The target was a DUF3253 domain-containing protein from Alphaproteobacteria.

Target sequence: MTDPRAATLSLLAHRAPEATICPSEVARAISPDWRGAMPAVHFAIDGLVRDGLVRLSWKGQRLATRSGPYRIGHPDED

Starting nanobody, numbered sequentially along the chain: QVQLQESGGGLVQPGGSLRLSCAASGFTISGYVLGWFRQAPGKEREFVAASNSVIGSTNYADSVKGRFTISTDNAKNTVYLQMNSLNSGDTAVYYCAAGYYFIRNVRRPSNYKYWGQGTQVTVSS

The two are predicted to dock like this:
């Protein structure tokens, strides 16, 4: 199984600065059983948020913590 | 508290080698672009090398290509610069820097968020 932290960063590194991805996109990249991979993806994303490497949003609004549905994007550069 | 601390500088004869180290604390280097820059007295800070392990790329200034090698040790949270075949043009203070994995121009100092204090490398006969 591919590392969900590495997969998240790789997906974001290849997207435009304003783009976002959903966590299921990460799960599908690392496992044919993507639903089973979702808990590991969520855990990895929490670590990336803590490290300041990603930012979470939903419907265009920034999320401080993961709660419910979310999108994953680049952190603020400033 | 984020910190980058360079070490391994010193005095070396032309043709010699040095290995610079840059230990990071307060963040994990695996999600960052890691760069080396240098500044000689009276000159602007100059790009030397950068590594983006997220996309698997390395980049070197033409003046050091083939002589210098950037590498990382994630277990030690450390980035290195192996410098071979040194000449007097390599005399400078060397700075380690870290920036986000999505930096488009790794050669530009303003794209880097974190900087070390520098280590002096002097090449003299």

All structures and binding outcomes here were predicted by computation, and none was measured.

## Variant 1

Binder threonine 28 was mutated to methionine and phenylalanine 102 to histidine. Thr28, in CDR1, had grazed target Arg5 and Asp51, while Phe102, in CDR3, had rested against target His74, Pro75 and Glu77. The variant ranked worse than its parent, the starting design. It yielded no reliable binding pose, and the effects of the two mutations could not be separated.

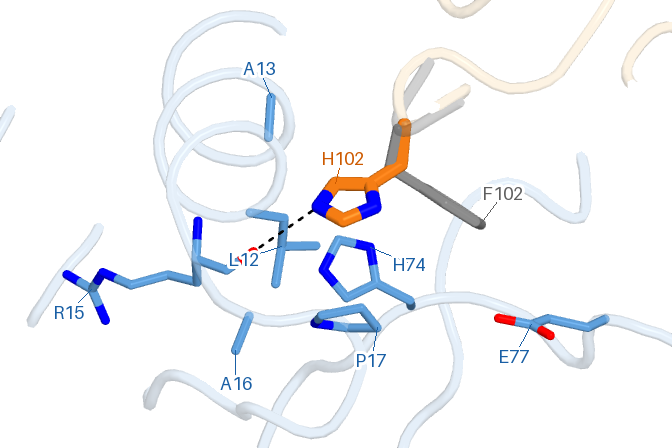
Phenylalanine 102 (old side chain, gray) to histidine (new, orange), with target residues including His74 and Glu77 in blue. Throughout, dashed lines are the polar contacts of just the one model drawn; the description keeps to bonds found in a majority of the models.

## Variant 2

Tyrosine 101 in CDR3 was changed to leucine. The tyrosine had contacted target Leu9, Leu12, Ala13, Leu53 and His74 and hydrogen-bonded to the Leu53 backbone. Predicted affinity decreased, and the binder could not be placed with confidence. Leucine is hydrophobic, but probably could not replace the broad ring and its hydroxyl.

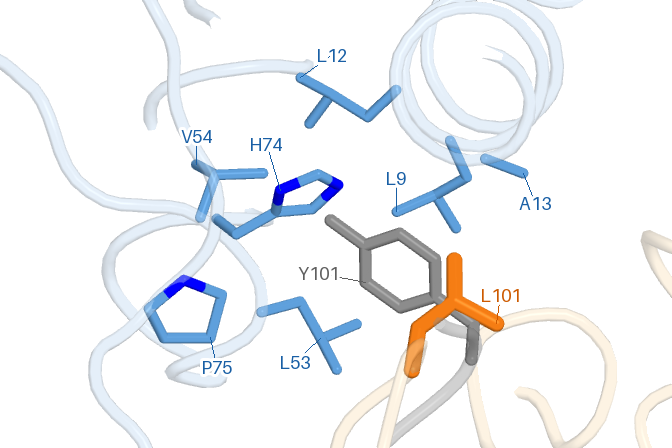
Tyrosine 101 to leucine, with target Leu9, Leu12, Leu53 and His74.

## Variant 3

Binder tyrosine 101, which bridged the target's Leu9 helix, Leu53 and His74, was mutated to glycine. This variant underperformed in silico. No dependable pose emerged, plausibly because removing the side chain emptied a largely nonpolar site and loosened the loop.

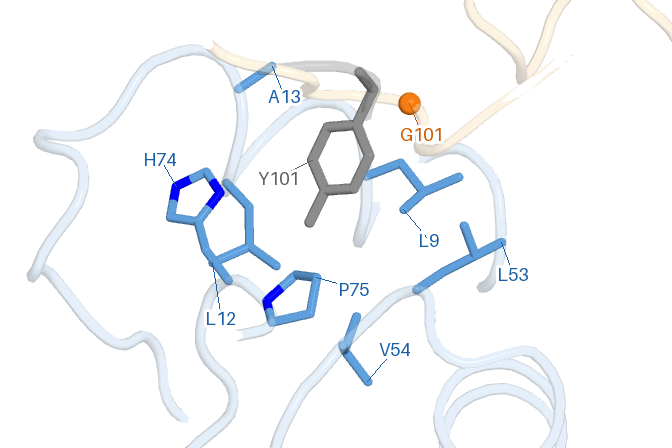
Tyrosine 101 to glycine, with target Leu9, Leu12, Leu53 and His74.

## Variant 4

Mutating binder phenylalanine 102 to glycine removed the ring that lay against target His74, Pro75 and Glu77. The mutation was expected to hurt binding. The modelled complex became uncertain, suggesting that the ring helped hold CDR3 against this target loop.

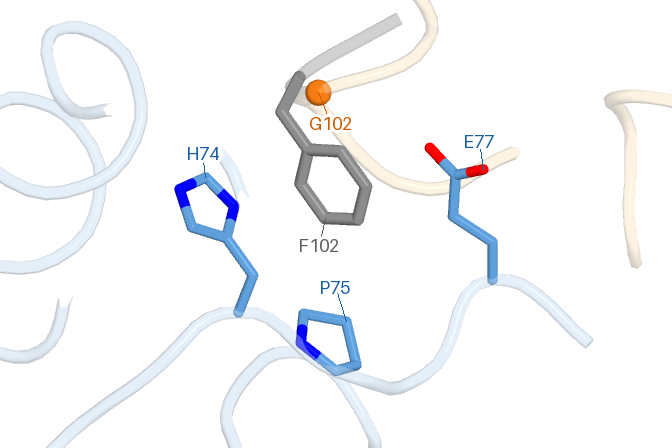
Phenylalanine 102 to glycine, with target His74, Pro75 and Glu77.

## Variant 5

In CDR2, valine 54, which touched target Leu9, was changed to phenylalanine. Predicted affinity increased, and the variant became the parent. Phe54 kept the Leu9 contact, and its backbone gained a hydrogen bond to target Ser10. The larger side chain may have seated CDR2 better along the helix.

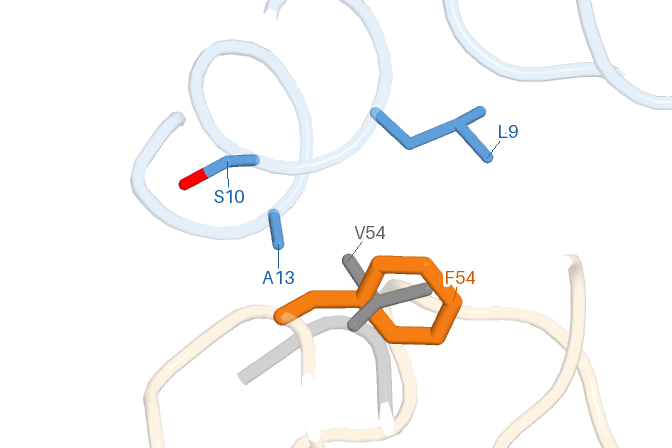
Binder valine 54 to phenylalanine, with target Leu9, Ser10 and Ala13.

## Variant 6

Binder serine 30 was mutated to threonine and phenylalanine 102 to leucine. Ser30 had only brushed target Arg5 and Leu9, whereas Phe102 had leaned on target His74, Pro75 and Glu77. The pair ranked far worse than the parent and gave no credible pose. Loss of the aromatic ring was a plausible cause, although neither mutation was tested alone.

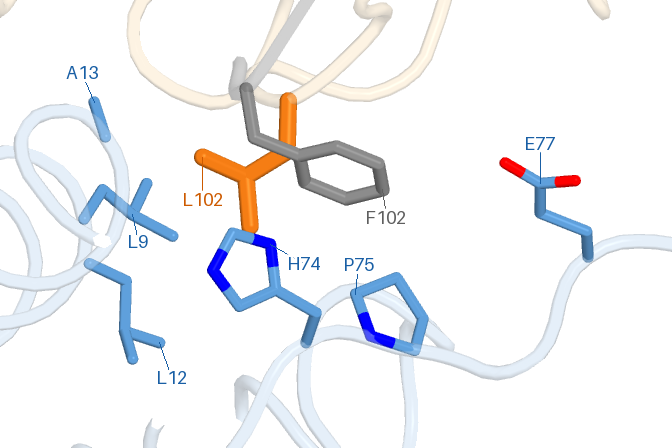
Phenylalanine 102 to leucine, with target His74, Pro75 and Glu77.

## Variant 7

Threonine 28 in CDR1, in marginal contact with target Arg5, was changed to serine. The variant outperformed the parent in silico and replaced it. Ser28 still only grazed Arg5, but binder Ser30 gained a hydrogen bond to that arginine. The benefit may therefore have been indirect, arising from a small adjustment of the loop.

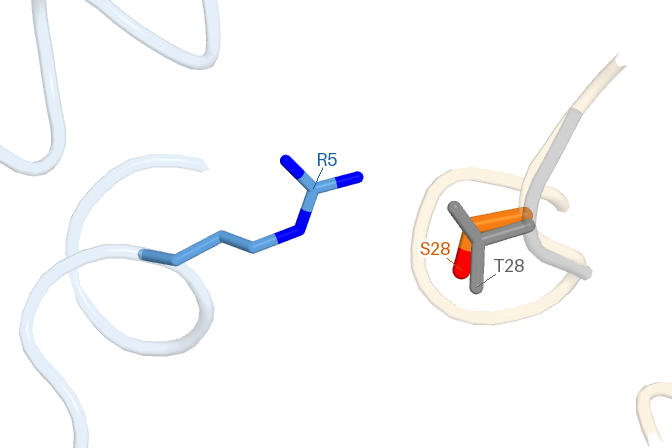
Threonine 28 to serine, with target Arg5.

## Variant 8

Binder phenylalanine 102, then lying against target His74 and Pro75, was mutated to tyrosine. Predicted affinity decreased. Tyr102 retained both contacts, but binder Tyr100 lost its packing against target Leu53. Accommodating the added hydroxyl may have shifted CDR3.

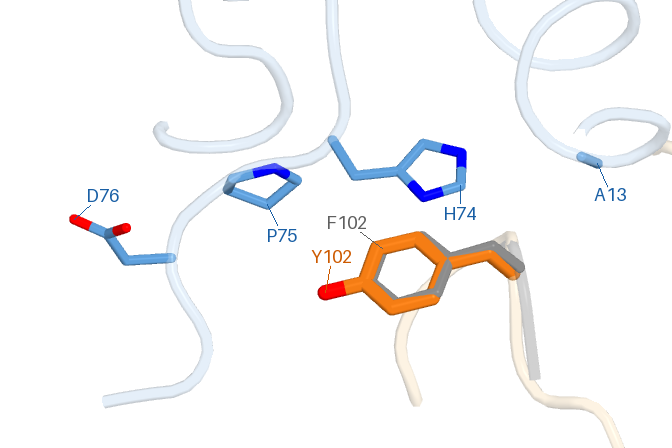
Phenylalanine 102 to tyrosine, with target Ala13, His74, Pro75 and Asp76.

## Variant 9

Glycine 31 in CDR1, which lightly touched target Arg5, Leu9 and Leu53, was changed to tryptophan. The result ranked far worse, with no trustworthy placement of the binder. There was probably too little room for an indole so near the target, or the loop needed glycine's backbone freedom.

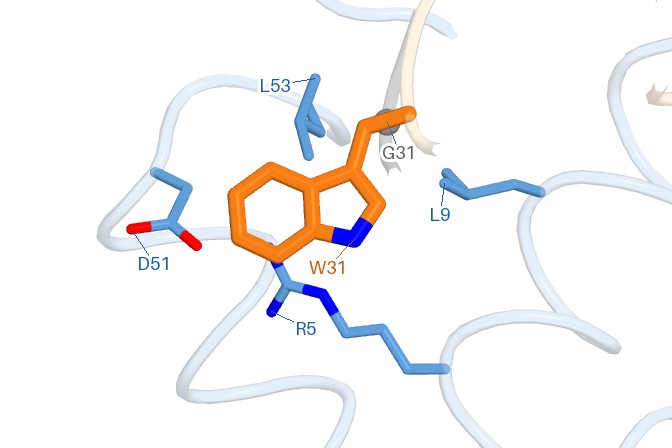
Glycine 31 to tryptophan, with target Arg5, Leu9, Asp51 and Leu53.

## Variant 10

Tyrosine 100 in CDR3, which rested on target Leu53, was mutated to isoleucine. Predicted affinity decreased sharply. Ile100 nevertheless contacted both Leu53 and Pro75 of the target, so the contacts did not explain the loss.

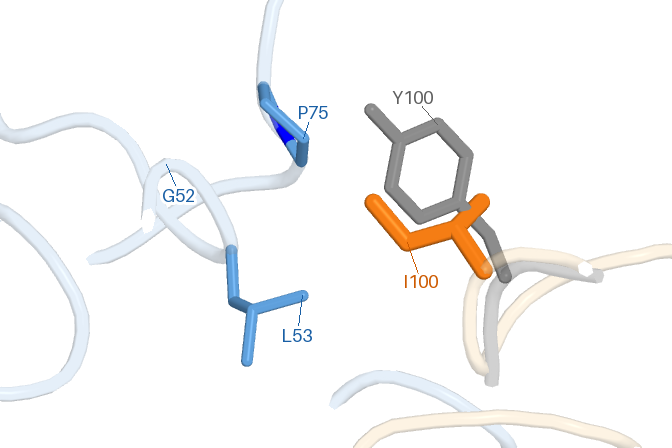
Tyrosine 100 to isoleucine, with target Gly52, Leu53 and Pro75.

## Variant 11

Binder phenylalanine 54 was changed to methionine and tyrosine 101 to glycine. Phe54 had engaged target Leu9 and Ser10, and Tyr101 had occupied the site between the target helix, Leu53 and His74. The combination was expected to hurt binding substantially. Its pose was unresolved. Removal of Tyr101, already unfavorable alone, probably contributed, while the methionine's effect remained unknown.

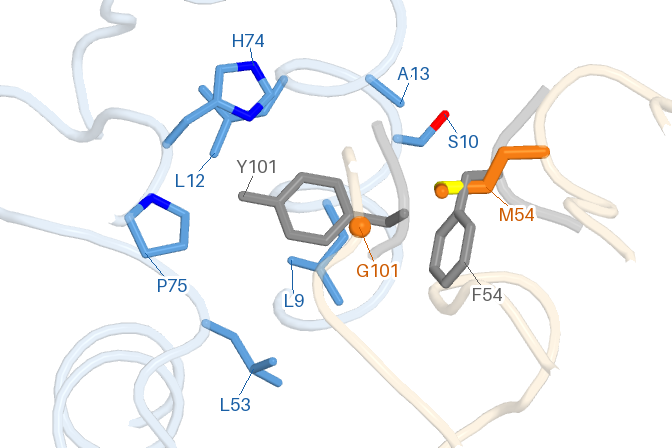
Tyrosine 101 to glycine and phenylalanine 54 to methionine, with target Leu9, Ser10, Leu53 and His74.

## Variant 12

In CDR1, tyrosine 32, which lay against target Leu53, was mutated to phenylalanine. The variant ranked about the same, and the parent was retained. Phe32 made the same contact, suggesting that the ring did the packing and the hydroxyl added little.

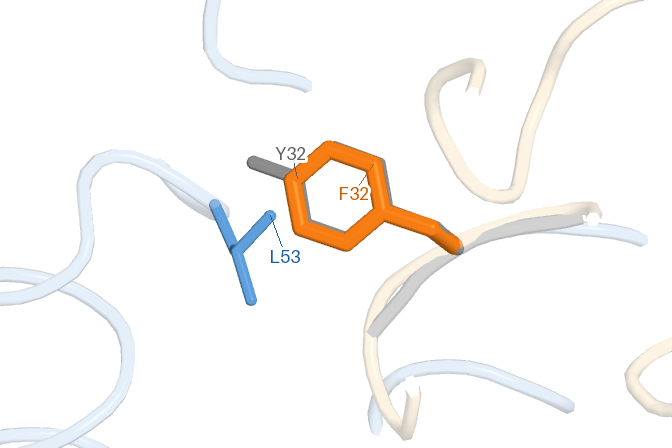
Tyrosine 32 to phenylalanine, with target Leu53.

## Variant 13

Binder isoleucine 55 was changed to leucine and tyrosine 101 to isoleucine. Ile55 had contacted target His14, while Tyr101 had packed among target Leu9, Leu12, Ala13, Leu53 and His74. This variant underperformed by a wide margin in silico and lacked a reliable pose. Earlier results pointed to position 101, but this pair could not establish the cause.

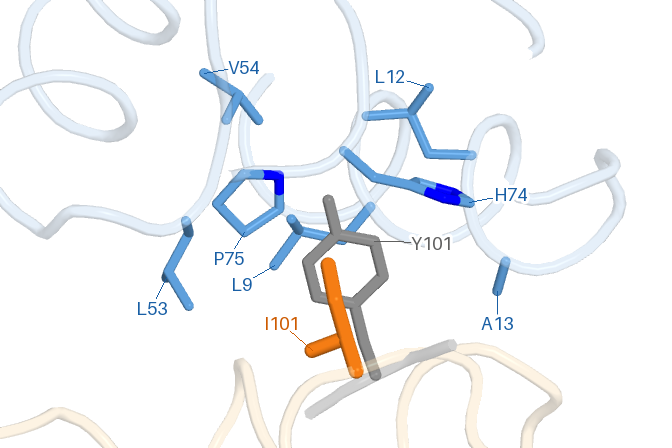
Tyrosine 101 to isoleucine, laid onto the parent's pose, with target Leu9, Leu12, Leu53 and His74.

## Variant 14

Binder tyrosine 101, with its broad packing and hydrogen bond to the target Leu53 backbone, was next mutated to isoleucine alone. Predicted affinity decreased greatly, and again no convincing complex formed. This mutation was thus sufficient for a large loss. Like leucine, isoleucine presumably lacked the reach and polar tip that the site favored.

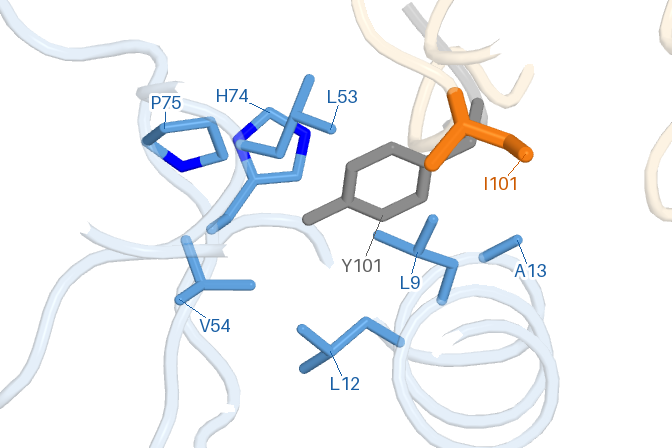
Tyrosine 101 to isoleucine, with target Leu9, Ala13, Leu53 and His74.

## Variant 15

Binder phenylalanine 54 was returned to valine, and phenylalanine 102 was changed to glycine. The former had engaged target Leu9 and Ser10, the latter target His74 and Pro75. The variant ranked far worse and could not be positioned confidently. Each substitute had been the poorer residue in an earlier single comparison, so both probably contributed.

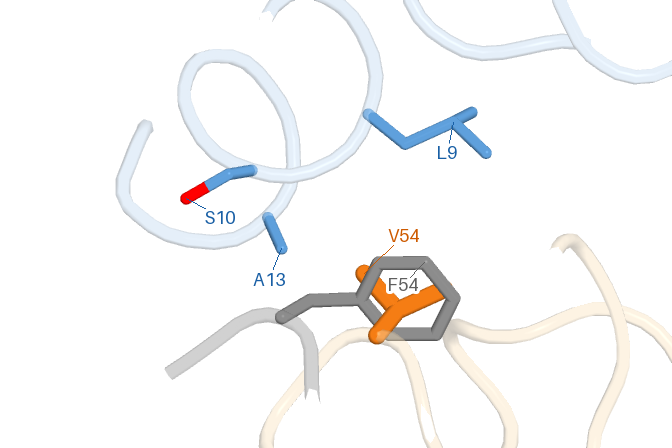
Binder phenylalanine 54 to valine, with target Leu9, Ser10 and Ala13.

## Variant 16

Binder phenylalanine 54 to valine was paired with phenylalanine 102 to tyrosine, again altering the residues that met target Leu9 and Ser10, and His74 and Pro75. A large decrease in predicted affinity followed. Val54 touched Leu9 and Ser10 without the backbone hydrogen bond, and binder Ser30 lost its bond to target Arg5. Tyr102 kept its packing and added a hydrogen bond to the Pro75 backbone, which apparently did not offset those losses.

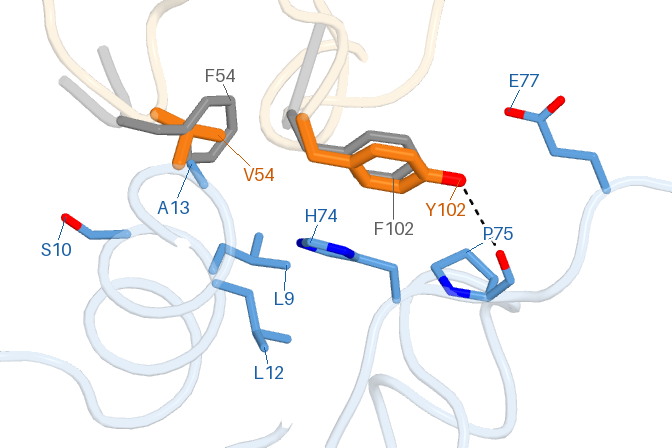
Phenylalanine 102 to tyrosine and phenylalanine 54 to valine, with target Leu9, Ser10, His74 and Pro75.

## Variant 17

Serine 30 in CDR1, hydrogen-bonded to target Arg5, was mutated to aspartate. The mutation was expected to help binding and was carried forward. Asp30 formed a salt bridge with Arg5, and its negative carboxylate probably suited the positive guanidinium better than a neutral hydroxyl had.

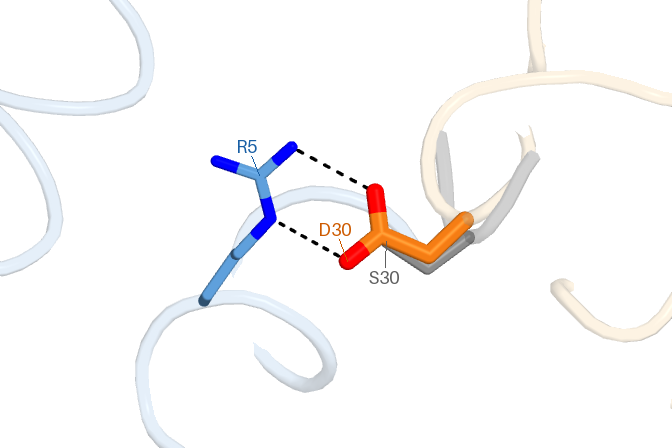
Serine 30 to aspartate, with target Arg5.

## Variant 18

Binder serine 57 was changed to threonine and tyrosine 100 to leucine. Ser57, in CDR2, had made no persistent target contact, while Tyr100 had rested on target Leu53 and Pro75. The variant outperformed the parent in silico, and both mutations were kept. Thr57 also lacked a stable contact, Leu100 only grazed Leu53 and Pro75, and binder Phe102 lost a contact with target Glu77. These changes did not explain the gain, and neither mutation could be credited alone.

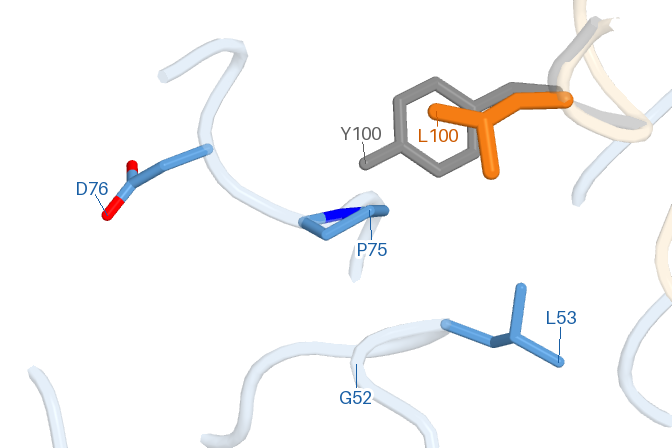
Tyrosine 100 to leucine, with target Gly52, Leu53, Pro75 and Asp76.

## Final design and target preferences

Variant 18 was the best design and ranked far better than the start, with a confidently predicted interface. It carried threonine 28 to serine, serine 30 to aspartate, valine 54 to phenylalanine, serine 57 to threonine and tyrosine 100 to leucine.

Final sequence: QVQLQESGGGLVQPGGSLRLSCAASGFSIDGYVLGWFRQAPGKEREFVAASNSFIGTTNYADSVKGRFTISTDNAKNTVYLQMNSLNSGDTAVYYCAAGLYFIRNVRRPSNYKYWGQGTQVTVSS

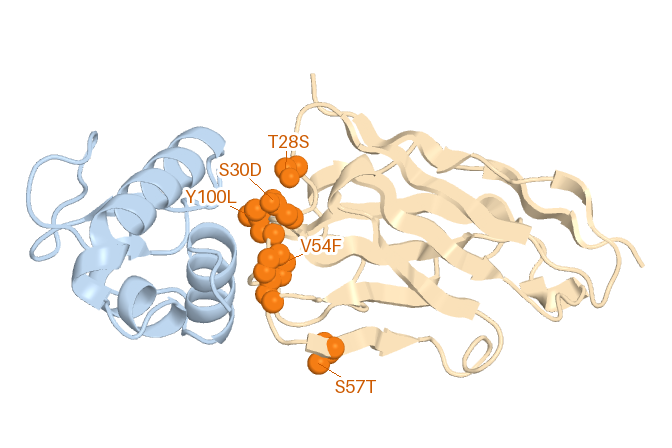
The final complex, with the target in pale blue, the binder in pale orange and side chains that differ from the start as orange spheres.

The predictions favored an interface built on aromatic binder residues. Tyr101 lay at its center, packing against target Leu9, Leu12, Ala13, Leu53 and His74 and hydrogen-bonding to the Leu53 backbone. Phenylalanine was preferred at binder position 102, against target His74 and Pro75, and at position 54, against target Leu9 with a backbone bond to Ser10. Either tyrosine or phenylalanine at binder position 32 served to cover target Leu53, and binder Ile55 contacted target His14 but was never varied alone.

Near target Arg5, the predictions favored a negatively charged aspartate at binder position 30 and serine over threonine at 28. They disfavored aliphatic residues or glycine at 101, losing the ring or adding a hydroxyl at 102, and tryptophan at 31. Position 100 followed no simple packing rule: isoleucine was strongly disfavored despite its contacts, whereas leucine, tested only alongside Thr57, was part of the best-ranked design.